Reading a helical binder against the flagellar protein FlgN

The target is FlgN, a flagellar protein from Sphingomonadales; the sequence used may be only one domain of it. FlgN proteins are known as export chaperones for parts of the bacterial flagellum. Every structure here, and every effect reported, was computed by a structure prediction model that scores the interface; nothing was measured.

Target sequence: MTLTVESAAIRISRNIKSAEKALNEALLQQAELMSTLVSARNLVSPDLLSGQDALMRLMKSQQSLLTAGNDLARVHGRMLDIGKEMGGTAEDCPDDWRQTGQLNIADAA

The site lies on target helices. One stretch runs from Glu20 to Asn42 and offers greasy residues (Leu27, Leu28, Met34, Val38) among charged and polar ones (Glu20, Lys21, Asn24, Glu32). The other runs from Leu55 to Leu80, with Met59, Gln62, Gln63, Leu66 and His76.

Starting binder, 87 residues: GDAIERFFDYARRTARELPSRSAAALVGAVYFQNFALLNGPSPDLRSGFESFFDDFLDDDDDDDDDEDRRDARRAREAAERVLDALS

Computed backbone of the complex, before any changes:
Amino acid sequence: MTLTVESAAIRISRNIKSAEKALNEALLQQAELMSTLVSARNLVSPDLLSGQDALMRLMKSQQSLLTAGNDLARVHGRMLDIGKEMGGTAEDCPDDWRQTGQLNIADAA
Amino acid sequence: GDAIERFFDYARRTARELPSRSAAALVGAVYFQNFALLNGPSPDLRSGFESFFDDFLDDDDDDDDDEDRRDARRAREAAERVLDALS
């Protein structure tokens, strides 16, 4: 079957939302993993150097996911801009993404 | 001191620009976990944690997504557990 501009726009919107949801779920799981790792460290000897390395690596993983989230939000905004340029009558997807700000993760602490 | 205030300012601004309540809670939770791990717990950090979630994320009667509210509460709890474990 033939992909139309309208069906492509709907599929793109759906795919972006699905990608954002999957990224948020990964962040949630990593936040829960962090809490478990810190609690488990309290149960074992406080001088676990290998445990500290795992915590540092997980923090880096969380920061990477936050950066990916910011980049996905930029993709989302660029697709809305392209939609406006292409049609004018098919101005948006089912929700109003223009109210969504860009996340700037680089300025966090 | 000054680092904590800048951190809270960035967390609040970031949360207000995110598209959903759970996204805002989740980003804030990760920020709080990382800040606590790098700088240690403090009464100022815990007070700011409570203020952030009370001011921004209410347990209110909106008819929004139940899944979104549940995810926001999970994110808050994960961050609180790290604060507690470091205390």

Binder helices 2 and 4 made most of the contacts. On helix 2, Leu26, Val30, Tyr31, Leu37 and Leu38 supplied greasy surface, while Gln33 and Asn34 hydrogen-bonded to target glutamines. On helix 4, Glu67 paired with target Lys21, Arg74 with target Glu32, and Val82, Ala85 and Leu86 lay against target Val38. Each round changed the current lead, and its swaps were kept only if the prediction improved.

The first round tried Y10R+N34L, and the pair was predicted to be strongly deleterious. Tyr10, on helix 1, had no steady target contact. Asn34 had touched target Met59 and hydrogen-bonded to Gln62 and Gln63. Leucine cannot form those side-chain bonds, a likely part of the loss, but the model gave no pose reliable enough to show what replaced them.

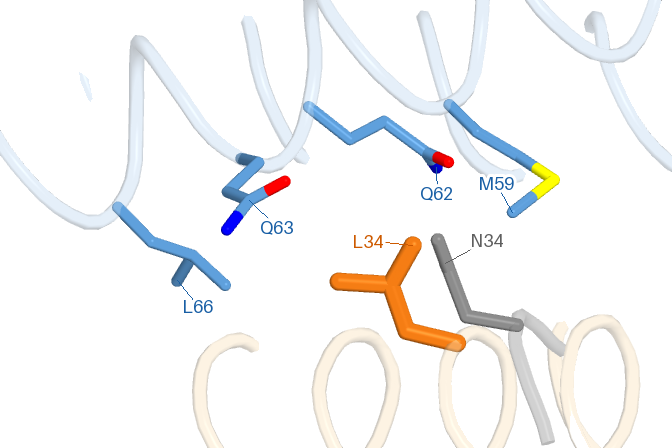
N34L beside target residues Met59, Gln62, Gln63 and Leu66, with the old side chain in gray, the new one in orange and the target in blue. Throughout, dashed lines are the polar contacts of just the one model drawn; the discussion ignores those that don't recur across predictions.

Next came A75V+R81K+A85G, all on helix 4, and together they were predicted to weaken binding. Val75 added only a faint touch on target Ala31, and Lys81 gained contact with Ser35. Gly85 kept its backbone hydrogen bond to Asn42 but lost contact with Val38, plausibly because glycine has no side chain to offer.

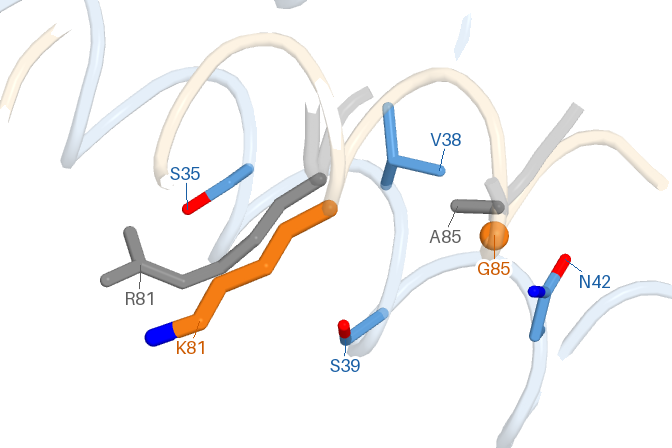
A85G and R81K near target residues Ser35, Val38, Ser39 and Asn42.

F7V+L26F+Y31W followed, and binding was again predicted to weaken. Position 7, on helix 1, had no steady contact before or after. Phe26 still met target Leu27 and Leu28 but no longer Asn24, and Trp31 lost Tyr31's hold on Leu66. The binder shifted, and Gln33 gave up its contacts with Ala31. Bulkier rings may have fitted poorly on helix 2, though the three swaps cannot be separated.

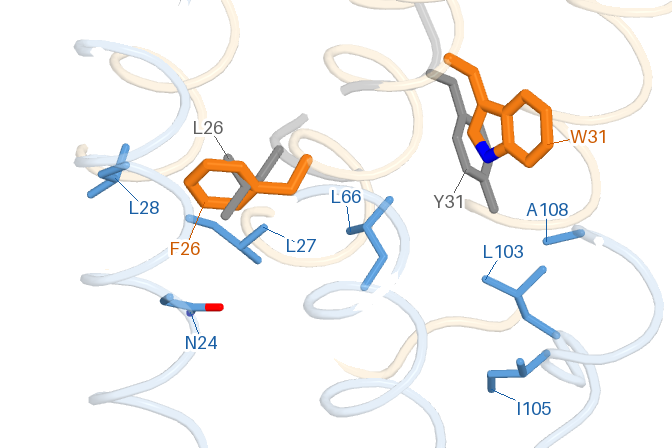
L26F and Y31W near target residues Asn24, Leu27, Leu28, Leu66, Leu103, Ile105 and Ala108.

V27L+R74M was also predicted to be deleterious. Leu27, on helix 2, gained firmer contact with target Leu66. On helix 4, Met74 still lay against Leu28, but the salt bridge from Arg74 to target Glu32 was gone. Methionine carries no charge, so losing that pairing probably outweighed the extra greasy contact.

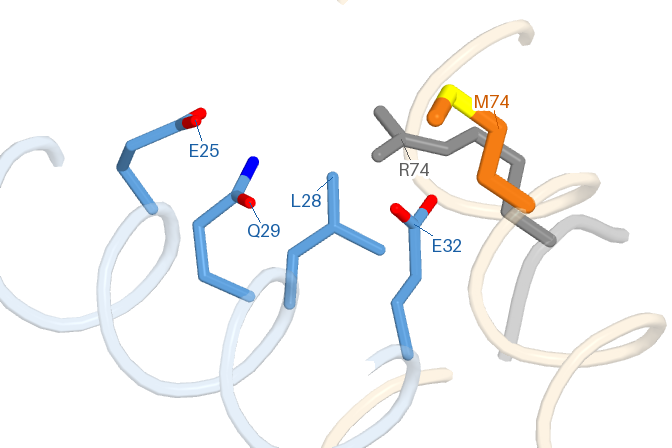
R74M near target residues Glu25, Leu28, Gln29 and Glu32.

The swaps P19R+N34Q were predicted to strengthen binding, and they became the current lead. Position 19, in the loop before helix 2, had been idle as proline; Arg19 now lay against target His76. Gln34 kept the hydrogen bonds to Gln62 and Gln63, and its side chain added one to the backbone of Met59. The longer amide may simply reach more partners, but the round does not show how the gain divides between the swaps.

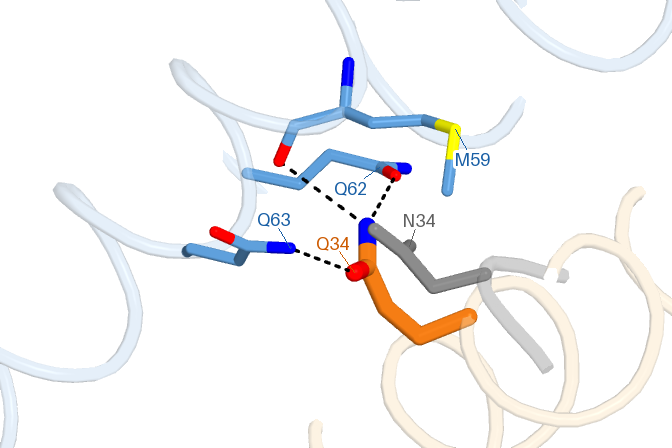
N34Q near target residues Met59, Gln62 and Gln63.

V27W+Q34S+A85Y, made on that new lead, was predicted to be strongly deleterious. Trp27 and Tyr85 each gained contact, with target Leu66 and with Val38 and Ser39. Ser34, however, lost every hydrogen bond Gln34 had made, and the pose shifted, costing Arg19 its place on His76 and Tyr31 its place on Leu66. Serine's short side chain may not reach the glutamines, and the two large rings may have helped push the binder aside.

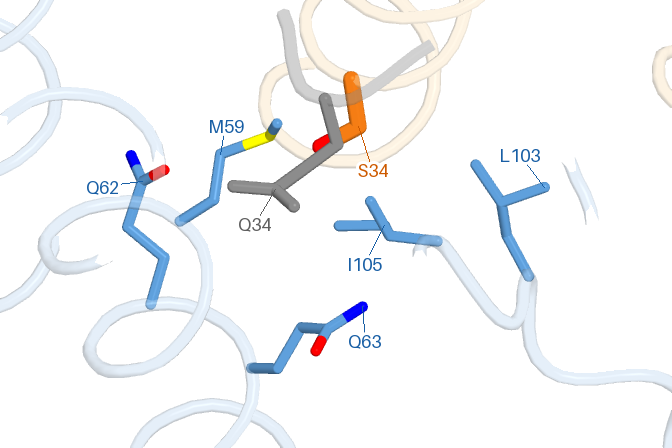
Q34S near target residues Met59, Gln62, Gln63, Leu103 and Ile105.

With Q34M+L37Q, two neighboring parts of helix 2 changed character, and the predicted loss was large. Gln34 had been hydrogen-bonding, and Leu37 had sat against target Met34 and Met59. The swaps put a greasy side chain where a polar one had worked and a polar one among methionines, a plausible mismatch at both places. No dependable pose emerged to test that reading.

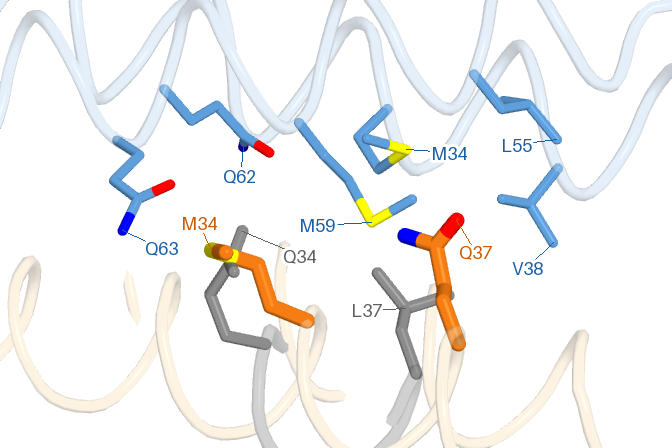
Q34M and L37Q near target residues Met34, Val38, Leu55, Met59, Gln62 and Gln63.

E17V+V82P was predicted to weaken binding greatly. Glu17, near the end of helix 1, had only a slight contact with target Arg98. Val82, on helix 4, had lain against Met34 and Ser35. Proline tends to disrupt a helix, which may be why the model no longer placed the binder with confidence.

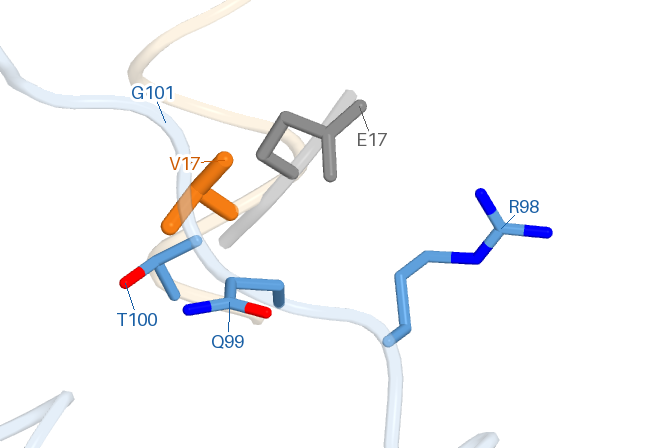
E17V, with the variant laid onto the earlier design's pose, near target residues Arg98, Gln99, Thr100 and Gly101.

E17V returned in E17V+A23L+Y31H, and this set too was predicted to be strongly deleterious. Val17 had no steady partner, and Leu23 touched target Asn24 as lightly as alanine had. His31 kept only a trace of Tyr31's contact with Leu66 and lost Ile105. The pose moved, and Asp68 lost its salt bridge with Lys21. Histidine is more polar than tyrosine's ring, which may suit this greasy patch less well.

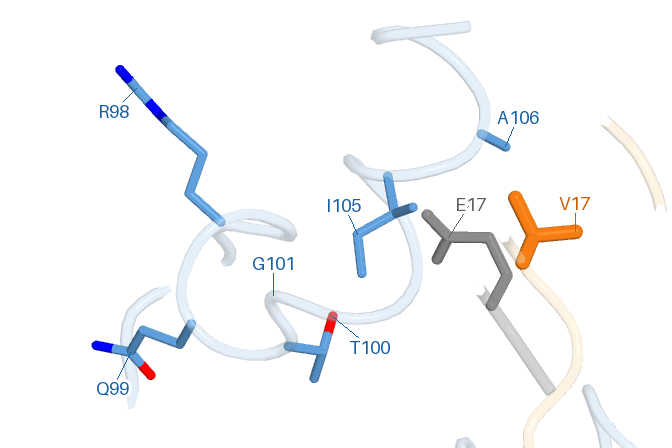
E17V near target residues Arg98, Gln99, Thr100, Gly101, Ile105 and Ala106.

The pair V30R+D68E was likewise predicted to be far worse. Arg30, on helix 2, gained a hydrogen bond to the backbone of Met59 and still touched Gln62 and Leu66, but it left Leu27. Glu68 kept the negative charge of Asp68 yet lost the salt bridge with Lys21. The binder shifted, freeing Arg19 from His76 and Tyr31 from Leu66. A charged side chain among greasy neighbors is a likely cost.

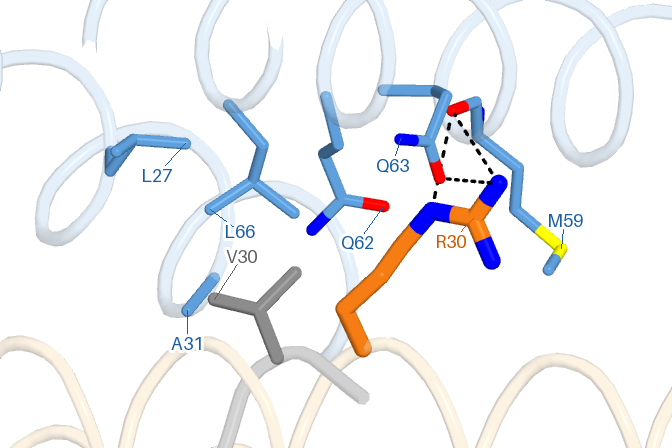
V30R near target residues Leu27, Ala31, Met59, Gln62, Gln63 and Leu66.

V27A+Y31L+D71T was predicted to be beneficial, and it replaced the current lead. Ala27 touched Leu66 only lightly, while Leu31 held Leu66 without Tyr31's contact with Ile105. On helix 4, Thr71 removed a negative charge that had sat close to target Glu25. Less repulsion there may have helped, though Asp68 also lost its salt bridge with Lys21, and no single swap can claim the gain.

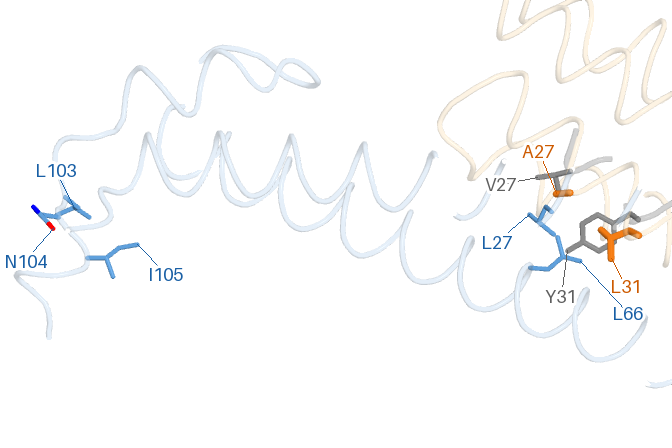
Y31L and V27A near target residues Leu27, Leu66, Leu103, Asn104 and Ile105.

L18Q+L26A+Q34N was predicted to be about neutral, so the lead stayed as it was. In the loop, Gln18 gained hydrogen bonds with target Asn70 and Trp97. Ala26 kept Leu27 but lost Asn24 and Leu28, and Asn34 held Met59 without Gln34's hydrogen bonds. The new polar contacts may have offset those losses.

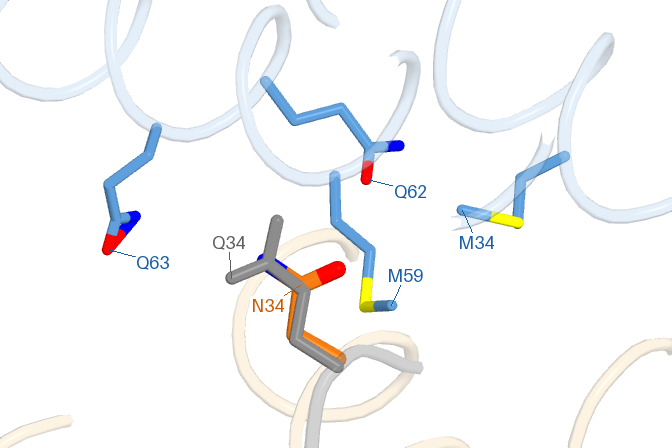
Q34N near target residues Met34, Met59, Gln62 and Gln63.

E17Q+A23L+A27L was predicted to weaken binding, despite several new contacts. Gln17 met target Thr100, Leu23 brushed Leu27 and Leu66, and Leu27 of the binder lay against Leu66 and Leu103. The pose shifted, however, and Leu31 lost Leu66. The added bulk on helix 2 may have crowded it out.

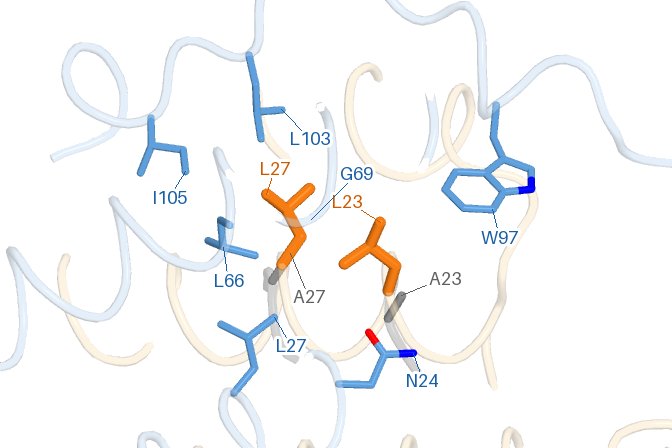
A23L and A27L near target residues Asn24, Leu27, Leu66, Gly69, Trp97, Leu103 and Ile105.

F7I+S20T was predicted to be deleterious as well. Residue 7 had no steady target contact in either form, and Thr20, in the loop, touched Asn24 as faintly as Ser20 had. The contacts do not explain the loss.

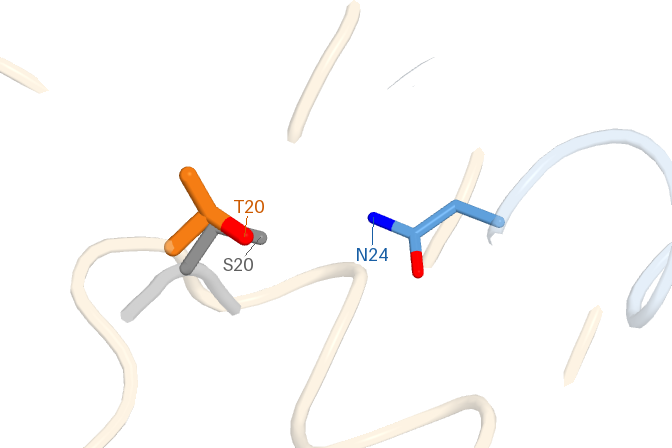
S20T near target residue Asn24.

F7I appeared again in F7I+Y10L, with the same verdict: weaker predicted binding. Leu10 gained only light touches on target Gln102 and Leu103. Once more the interface offers no clear reason.

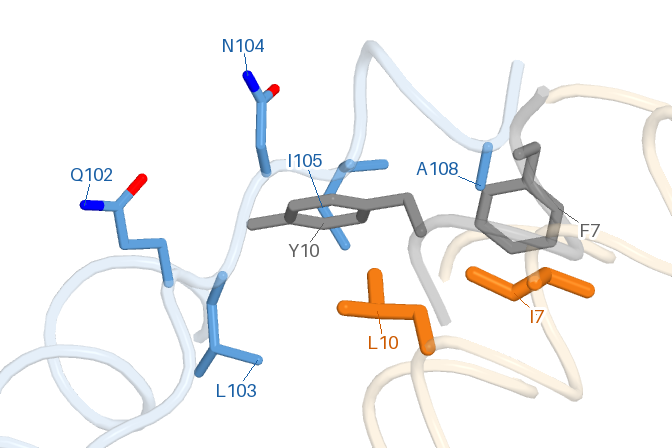
Y10L and F7I near target residues Gln102, Leu103, Asn104, Ile105 and Ala108.

A78M+L86Y, both on helix 4, was predicted to be strongly deleterious. Met78 added contact with target Leu28 to those with Ala31 and Glu32, and Tyr86 kept Val38 while hydrogen-bonding to Arg41. Yet the pose shifted and Ala85 lost Val38. The larger side chains may have forced the helix out of its close fit.

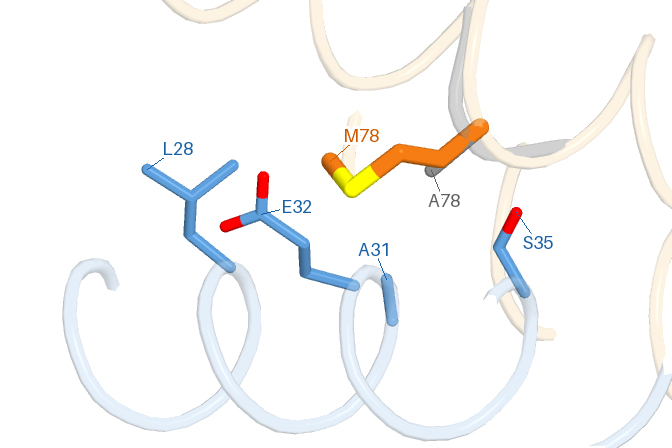
A78M near target residues Leu28, Ala31, Glu32 and Ser35.

R19N+V82E was predicted to weaken binding. Asn19 exchanged Arg19's contact with His76 for hydrogen bonds to target Glu20 and His76. Glu82 still lay against Ser35 and Val38 but lost Met34, and a charged group is probably a poor match for that greasy residue.

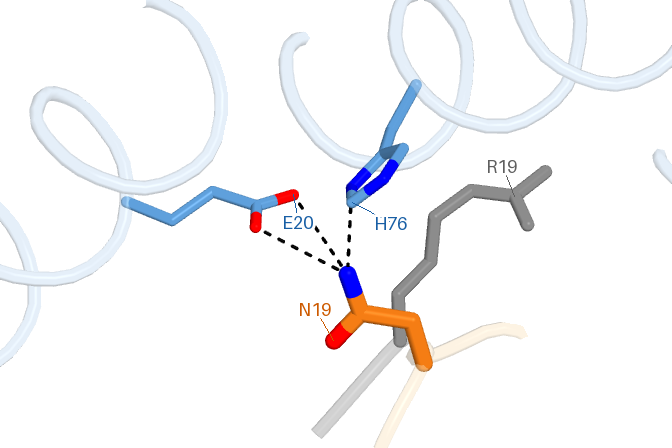
R19N, with the old binder laid onto the new pose, near target residues Glu20 and His76.

The overall best design was therefore the one carrying P19R, N34Q, V27A, Y31L and D71T, predicted to bind far better than the start, with a confident modelled interface.

Final binder: GDAIERFFDYARRTARELRSRSAAALAGAVLFQQFALLNGPSPDLRSGFESFFDDFLDDDDDDDDDEDRRTARRAREAAERVLDALS

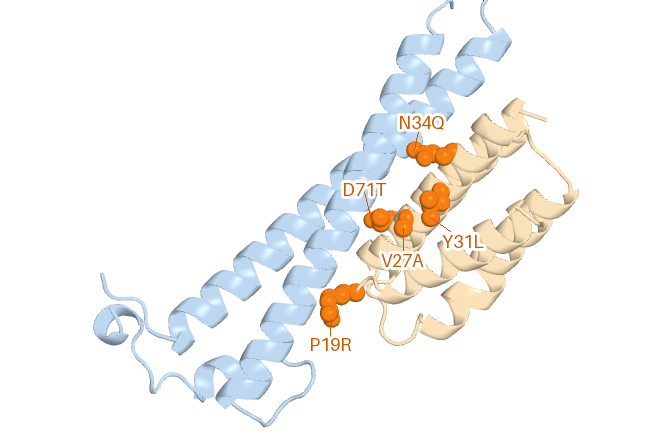
The whole final complex, with the target in pale blue, the binder in pale orange and the side chains that differ from the start as orange spheres.

What this target wants, as far as the predictions favor anything, is a greasy helix 2 with polar side chains at chosen points. Every round combined swaps, so these lessons remain tentative. Position 34 favored glutamine, whose amide met Gln62 and the backbone of Met59; leucine, methionine and serine all appeared in sets that fell far behind, while asparagine was tolerated in one mixed set. Position 31 favored leucine against Leu66, over tryptophan or histidine. Position 27 favored small alanine, since leucine and tryptophan came with losses even when they added contact. Positions 30 and 37 seem to need greasy side chains, with arginine and glutamine as the respective warnings.

On helix 4, the predictions favor Arg74 opposite Glu32, valine at 82 against Met34 and Val38, and compact alanine at 78 and 85. In the loop, Arg19 beside His76 did better than proline or asparagine in the sets tried. The things to avoid are charge or proline at 82, extra bulk where the helices already sit close, and negative charge near Glu25. Helix 1 deserves caution too: swaps at 7 and 10 accompanied losses that contacts could not explain. More contacts did not reliably mean a better prediction; keeping the whole pose in place appeared to matter as much.